# Nanobody designs against a Haladaptatus cupredoxin

The target was a cupredoxin domain-containing protein from unclassified Haladaptatus.

Target sequence, possibly a single domain: MVQTTTRRRLLQSSGLLFVAATAGCTGGGSDDGGGDGAPAASFTLGGETSGWQGQSPDEIAETTNPTLQLTAGETYELTWENLDGMEHELIIEDGNGSELEATESNDEKGATESITFEATSEMASYYCEYHPEQMRGSVEVSEE

Starting nanobody, numbered sequentially rather than by an antibody scheme: EVQLVESGGGLVQAGGSLRLSCVASGITVSNRPMAWYRQPPGNERDWVATIGRKHPDYADSVKGRFTVSRDNAKNTLYLQMNSLEPEDTATYYCWDFDNKIWGQGTLVTVSS

Predicted starting complex, target first:
């Protein structure tokens, strides 16, 4: 018993064009405030005892302990990959050494940790809790 | 409940050696990330060394002169300090990363 019937009908469509607005950078802000919008940037770092190694975006690539340049009120994602199998944990602190944001820790080469956070004007540095001297970079936060 | 108690500090002449002890209670020191910090008189607390599950790491100023180790049977963390310099004068603290707890400190004074 065969029950195969396949036919496609051609539909006539009325031409209504959706023109995507140009510049996404200004149009994305309104209702995004009520929910989680896409981050303004996503940074990736490598963690090793010689320092945080910049991976992306290109502005920080191949830079040890790169300065992260953020805008207050914007949302960012920061991910690090364990490069040496030593124990690491990334902490963002204010100018007085108080913890503002932190990833989980890990000690497995190739493992990753991430946080998503809103930049605030208090943010001053990021560092590894276990290697706070060698694995430390600056955070620079500008106003909108 | 969790306590860290440092001891072994004292007065020593430049070039000398000391061994500091940090005895833990309420936790075990084995396979646990821990650190030594020091606070020079009138200054902030500075990181000295970390010992985790892998090899230890040291601040540049003490690398080659200080060695951190642990004795699991005595539940004790050690800091062996050799070739001491006057700049090593400080109160030394041990730190447990998991519980975020300090010991009371032990004073080391290195005279020239």
């Amino acid at each position: 018993m065969v029950q195969t019937t396949t036919r496609r009908r051609l539909l006539q469509s009325s031409g209504l064009l959706f023109v995507a607005a140009t510049a996404g950078c200004t149009g994305g802000g309104s209702d995004d405030g009520g929910g989680d919008g896409a981050p303004a940037a996503s940074f990736t770092l490598g963690g090793e005892t010689s320092g945080w190694q910049g991976q992306s975006p290109d502005e920080i690539a191949e830079t040890t302990n790169p300065t992260l340049q953020l805008t207050a009120g914007e949302t960012y994602e920061l991910t690090w990959e364990n490069l040496d199998g030593m124990e690491h944990e990334l902490i963002i602190e204010d100018g007085n050494g108080s913890e503002l944001e932190a990833t989980e820790s890990n000690d497995e080469k190739g493992a990753t940790e991430s946080i998503t956070f809103e930049a605030t004007s208090e943010m001053a540095s990021y560092y590894c809790e276990y290697h706070p001297e060698q694995m430390r970079g600056s955070v620079e936060v500008s106003e909108e | 409940e969790v306590q860290l108690v440092e001891s072994g500090g004292g007065l020593v002449q430049a070039g000398g050696s000391l061994r500091l002890s940090c005895v833990a209670s309420g936790i075990t020191v084995s396979n646990r990330p821990m650190a030594w910090y020091r606070q020079p008189p009138g200054n902030e607390r500075d990181w000295v060394a970390t010992i985790g599950r892998k090899h230890p790491d040291y601040a540049d100023s003490v690398k080659g002169r200080f060695t951190v180790s642990r004795d699991n049977a005595k539940n004790t963390l050690y800091l062996q300090m050799n070739s001491l310099e006057p700049e090593d004068t400080a109160t030394y603290y041990c730190w447990d990363f998991d519980n975020k707890i300090w010991g009371q400190g032990t004073l080391v004074t290195v005279s020239s």

All structures and binding effects here were computed, not measured.

## Design 1: G52E

G52E was predicted to strengthen binding greatly and became the current lead. In the binder's CDR2, Gly52 had made no steady contact, whereas Glu52 packed against target Met86 and Glu87 and hydrogen-bonded to the Glu87 backbone. These gains apparently outweighed the proximity of two negative charges. As the pose shifted, binder Arg53 traded its salt bridge with Glu87 for a hydrogen bond to the target's Gly85 backbone, and binder Lys54 lost its hydrogen bonds.

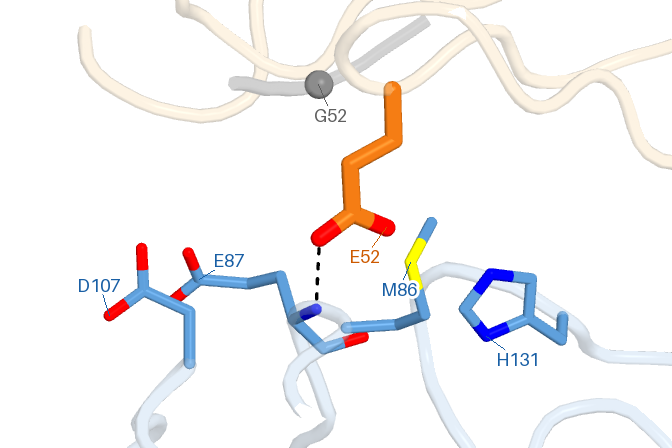
G52E beside target Met86, Glu87, Asp107 and His131, with the old side chain gray, the new one orange and target residues blue. In every panel, a dashed line is a polar contact in that particular model; only those that persist from model to model count as bonds in the text.

## Design 2: E52G/F97Y

Predicted affinity fell sharply with E52G/F97Y, and no reliable pose emerged. Glycine gave up the Glu52 contacts, while tyrosine added a hydroxyl to a CDR3 ring that had rested on target Glu129 and Tyr130. The starting nanobody had docked with Gly52, so the hydroxyl probably contributed.

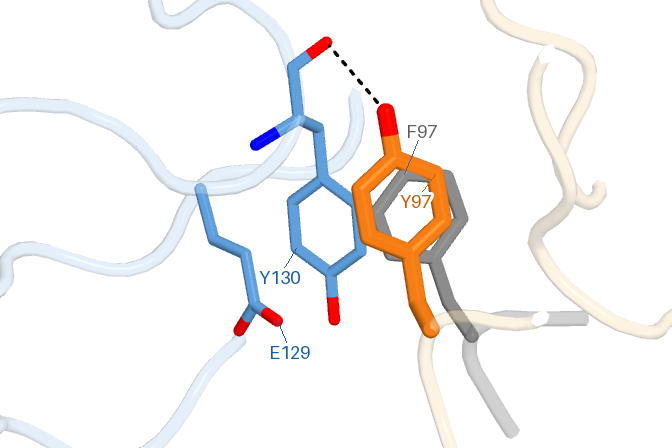
F97Y with target Glu129 and Tyr130.

## Design 3: A59G/F97R

A59G/F97R was predicted to be strongly deleterious, leaving the docking uncertain. Binder Ala59, in CDR2, had only grazed target Glu133. Replacing the well-packed Phe97 ring with a flexible, charged chain seemed the likelier cause, although glycine could also have loosened CDR2.

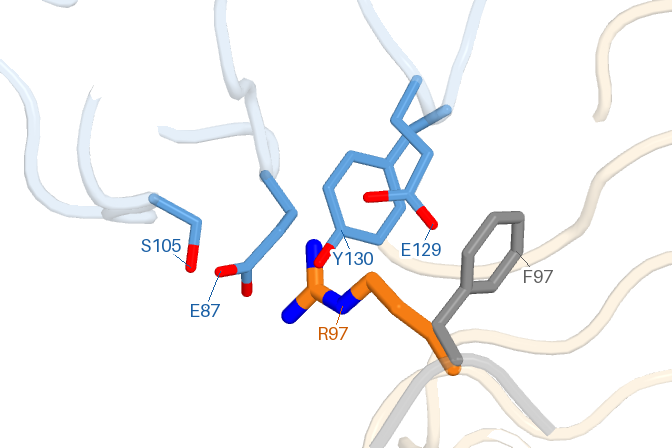
F97R laid onto the earlier pose, near target Glu87, Glu129 and Tyr130.

## Design 4: E52H

E52H alone was predicted to weaken binding severely, and the binder could not be placed with confidence. Histidine removed the like charge beside target Glu87, but its ring probably could not reproduce glutamate's fit and backbone hydrogen bond.

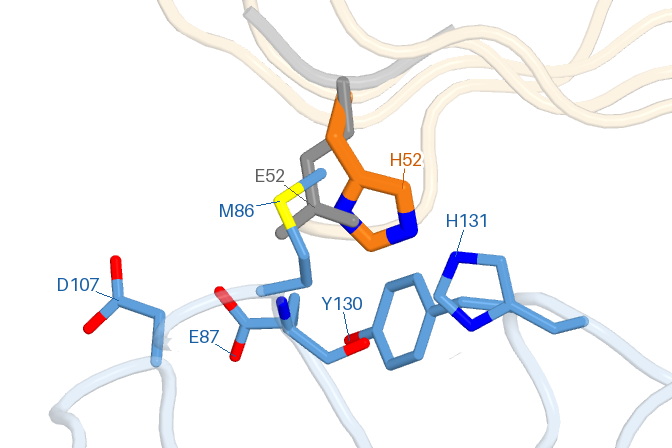
E52H superimposed on the earlier pose, with target Met86, Glu87 and His131.

## Design 5: E52V/F97Y

With E52V/F97Y, predicted affinity dropped steeply and no dependable complex formed. Valine's short, nonpolar side chain could not hydrogen-bond to the target's Glu87 backbone as Glu52 had. Tyr97 may also have disturbed the packing on target Tyr130, so the loss belonged to the pair.

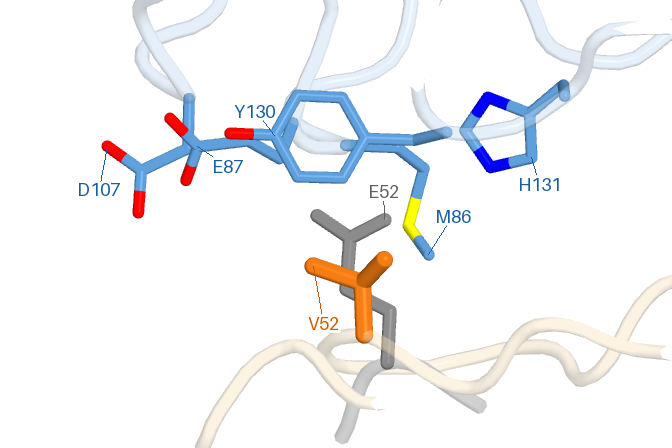
E52V set onto the earlier pose, beside target Met86, Glu87 and Tyr130.

## Design 6: R53Y/K100R

R53Y/K100R was predicted to be roughly neutral, and the current lead stayed. In CDR3, Arg100 preserved the salt bridge that Lys100 had made with target Glu129. Tyr53 lost the arginine's bonds to target Gly85 and Asp107, but the pose shifted and binder Glu52 gained a hydrogen bond to target His131, perhaps compensating.

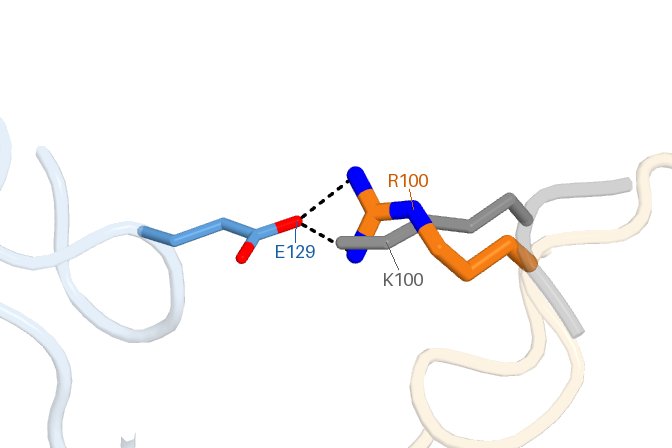
K100R next to target Glu129.

## Design 7: T50I

Binding was predicted to weaken greatly with T50I, which gave no credible pose. Binder Thr50, in CDR2, had hydrogen-bonded to the backbone of target Tyr130. Isoleucine is also branched but is larger and lacks the hydroxyl, suggesting that this site needed a small polar group.

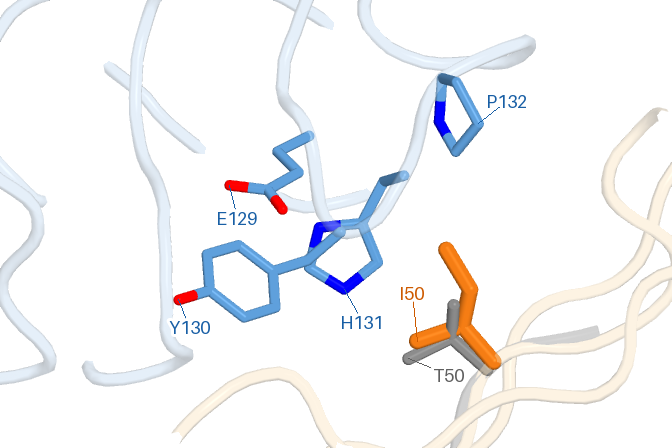
T50I laid onto the earlier pose, with target Glu129, Tyr130, His131 and Pro132.

## Design 8: P33A/W95H

P33A/W95H was predicted to be beneficial and joined G52E in the current lead. In CDR1, Ala33 packed on target Tyr130 as proline had. In CDR3, Trp95 had just brushed target Glu129, and His95 made no lasting contact. Binder Arg53 lost its salt bridge to target Asp107, and binder Asp98 came near target Glu87. These contacts did not explain the gain, and neither change could be credited alone.

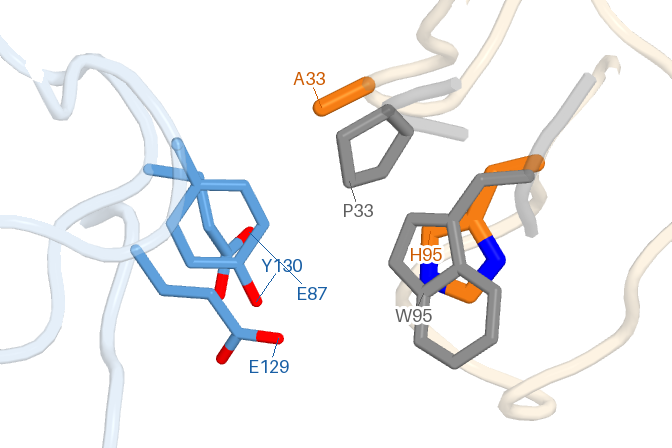
P33A and W95H with target Glu87, Glu129 and Tyr130.

## Design 9: E52K

E52K brought a large fall in predicted affinity, with no trustworthy pose. Binder Glu52 had sat near the acidic target residues Glu87 and Asp107, so a positive charge might have seemed complementary. Lysine, however, cannot accept a hydrogen bond with its charged amine, and glutamate's specific fit apparently mattered more than charge matching.

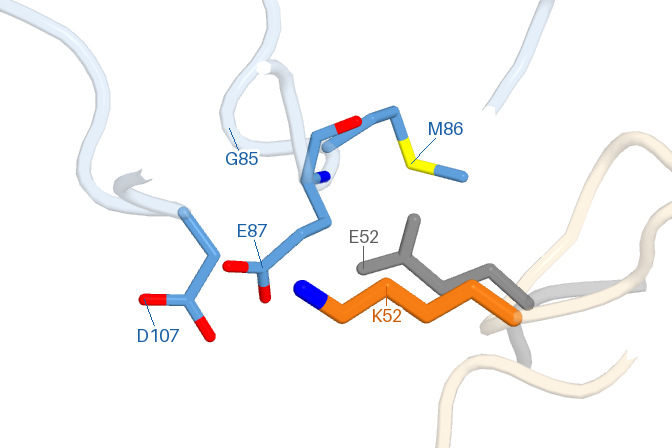
E52K placed on the earlier pose, near target Met86, Glu87 and Asp107.

## Design 10: D57Q/A59H

D57Q/A59H was predicted to weaken binding markedly, and the pose became unresolved. Both changes enlarged CDR2 side chains: Asp57 had lain against target His131, and Ala59 at the edge of target Glu133. Either the longer glutamine or the bulkier histidine may have fitted poorly.

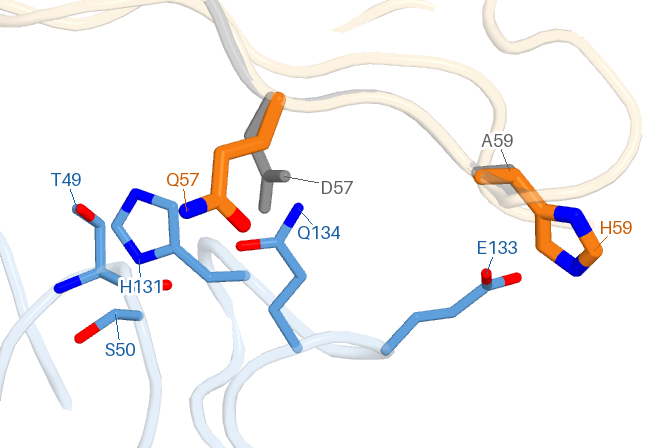
D57Q/A59H laid onto the earlier pose, with target Thr49, His131, Glu133 and Gln134.

## Design 11: D98I

Predicted affinity fell with D98I. The change removed a CDR3 negative charge near target Glu87, but Ile98 found no steady contact. The contacts did not account for the loss; aspartate may have supported the loop's shape.

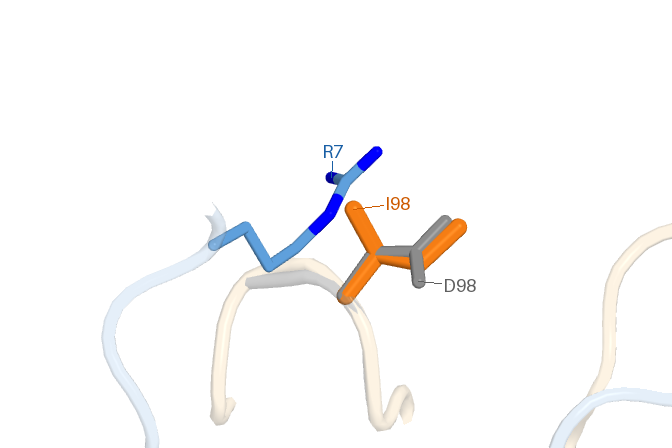
D98I with target Arg7, the old binder laid onto the new pose.

## Design 12: R53S/D98I

R53S/D98I was predicted to be strongly deleterious, more so than D98I alone. Neither new residue held the target, and Arg53's hydrogen bond to the target's Gly85 backbone disappeared. In the shifted pose, binder Glu52 moved away from the target's acidic side chains and bonded to target His131. Serine apparently added to the cost, but the lost bond was an incomplete explanation, since design 6 had tolerated that loss.

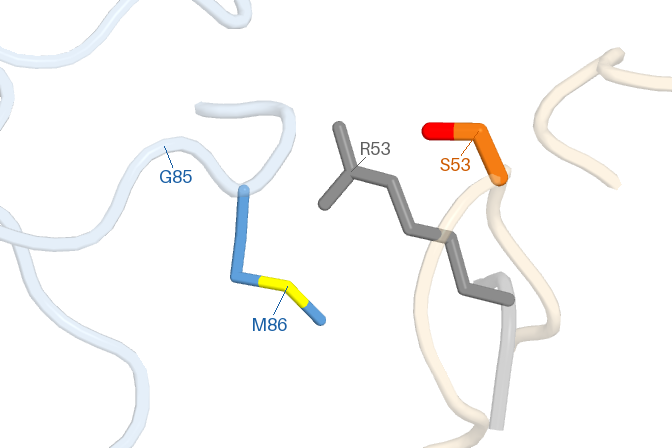
R53S beside target Gly85 and Met86.

## Design 13: A33P/E52G

Reverting two positions with A33P/E52G lowered predicted affinity greatly. The binder docked differently, with Pro33 still against target Tyr130 but Gly52 only skimming target Glu87. Losing glutamate's packing and hydrogen bond was the more evident cause, though the changes were made together.

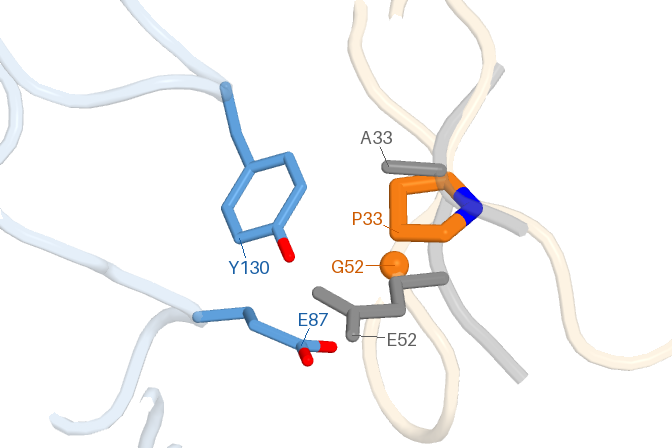
A33P/E52G with target Glu87 and Tyr130, the old binder laid onto the new pose.

## Design 14: D57T/F97Y

For D57T/F97Y, binding was predicted to weaken substantially, and the binder adopted another pose. Thr57 packed against target Ser50 and bonded to its backbone, replacing Asp57's contact with target His131. Tyr97 left target Glu129 and Tyr130 to pack on target Thr49 and hydrogen-bond to target Gln134. The new hydrogen bonds apparently did not repay the loss of the earlier arrangement.

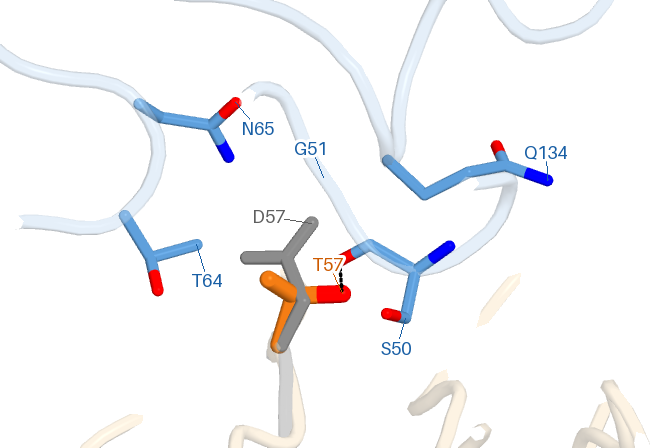
D57T near target Ser50, Gly51 and Gln134, the old binder laid onto the new pose.

## Design 15: E52G

E52G by itself caused a steep fall in predicted affinity, isolating the value of Glu52. Glycine lost the packing on target Met86 and the bond to the target's Glu87 backbone. As the pose shifted, binder Arg53 and Asp60 lost their hydrogen bonds to target Gly85 and Glu133, respectively. A restored salt bridge from Arg53 to Glu87 and packing of binder Trp47 on target Gln134 did not compensate.

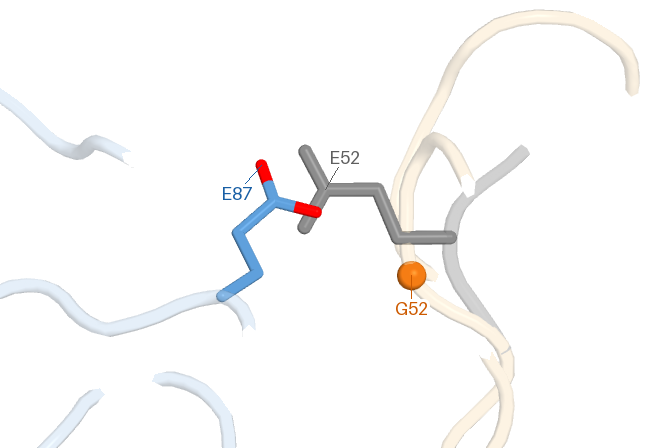
E52G beside target Glu87, the old binder laid onto the new pose.

## Design 16: N31D/D57I

Predicted affinity rose with N31D/D57I, which became the current lead. Binder position 31, in CDR1, made no steady contact before or after. Where Asp57 had packed only on target His131, Ile57 also reached target Thr49 and Gln134. Binder Trp47 regained packing on Gln134, and the backbone of binder Tyr58 regained a hydrogen bond to it. Broader nonpolar packing by isoleucine was a plausible explanation, although neither change was tested alone.

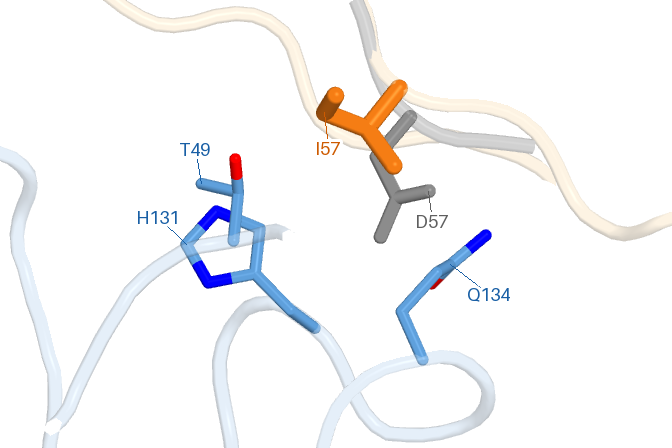
D57I with target Thr49, His131 and Gln134.

## The final design and what the predictions favored

Design 16 was the best overall, carrying N31D/P33A/G52E/D57I/W95H. It had a confidently modelled interface and was predicted to bind far more strongly than the starting nanobody.

Final sequence: EVQLVESGGGLVQAGGSLRLSCVASGITVSDRAMAWYRQPPGNERDWVATIERKHPIYADSVKGRFTVSRDNAKNTLYLQMNSLEPEDTATYYCHDFDNKIWGQGTLVTVSS

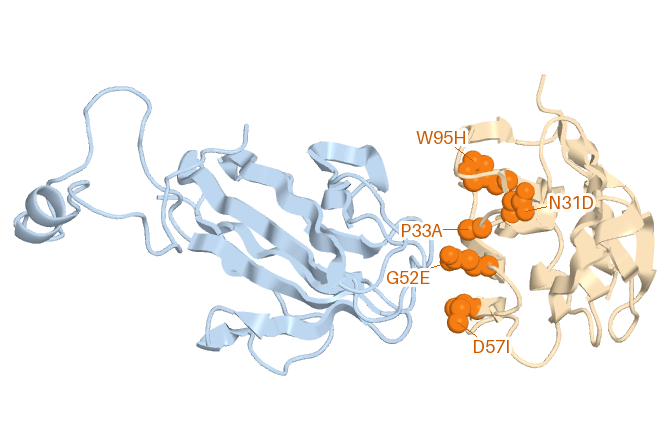
The final complex, with the target pale blue, the binder pale orange and side chains that differ from the start as orange spheres.

The predictions favored a binder that gripped the target's loops mainly through CDR2, using close packing and hydrogen bonds to backbone. The clearest requirements were glutamate at binder position 52, against target Met86 and Glu87, and a small hydroxyl-bearing residue, threonine, at 50, bonded to the target's Tyr130 backbone. Binder Arg53 and His55 added contacts with target Gly85 and Met86.

Around target Tyr130, the best design had a small alanine at binder position 33 and a nonpolar phenylalanine ring at 97. Isoleucine at 57 appeared to suit the patch formed by target Thr49, His131 and Gln134. Binder Trp47 covered target Pro132 to Gln134, supported by backbone hydrogen bonds from binder Tyr58 and Asp60.

The predictions argued against glycine, histidine or lysine at binder position 52, and against isoleucine at 50 or 98. Valine at 52, serine at 53, glutamine or threonine at 57, glycine or histidine at 59, and tyrosine or arginine at 97 also fared badly, though only in combinations. Although the site was acidic, the models favored fit and hydrogen bonding over simply adding positive charge or removing negative charge.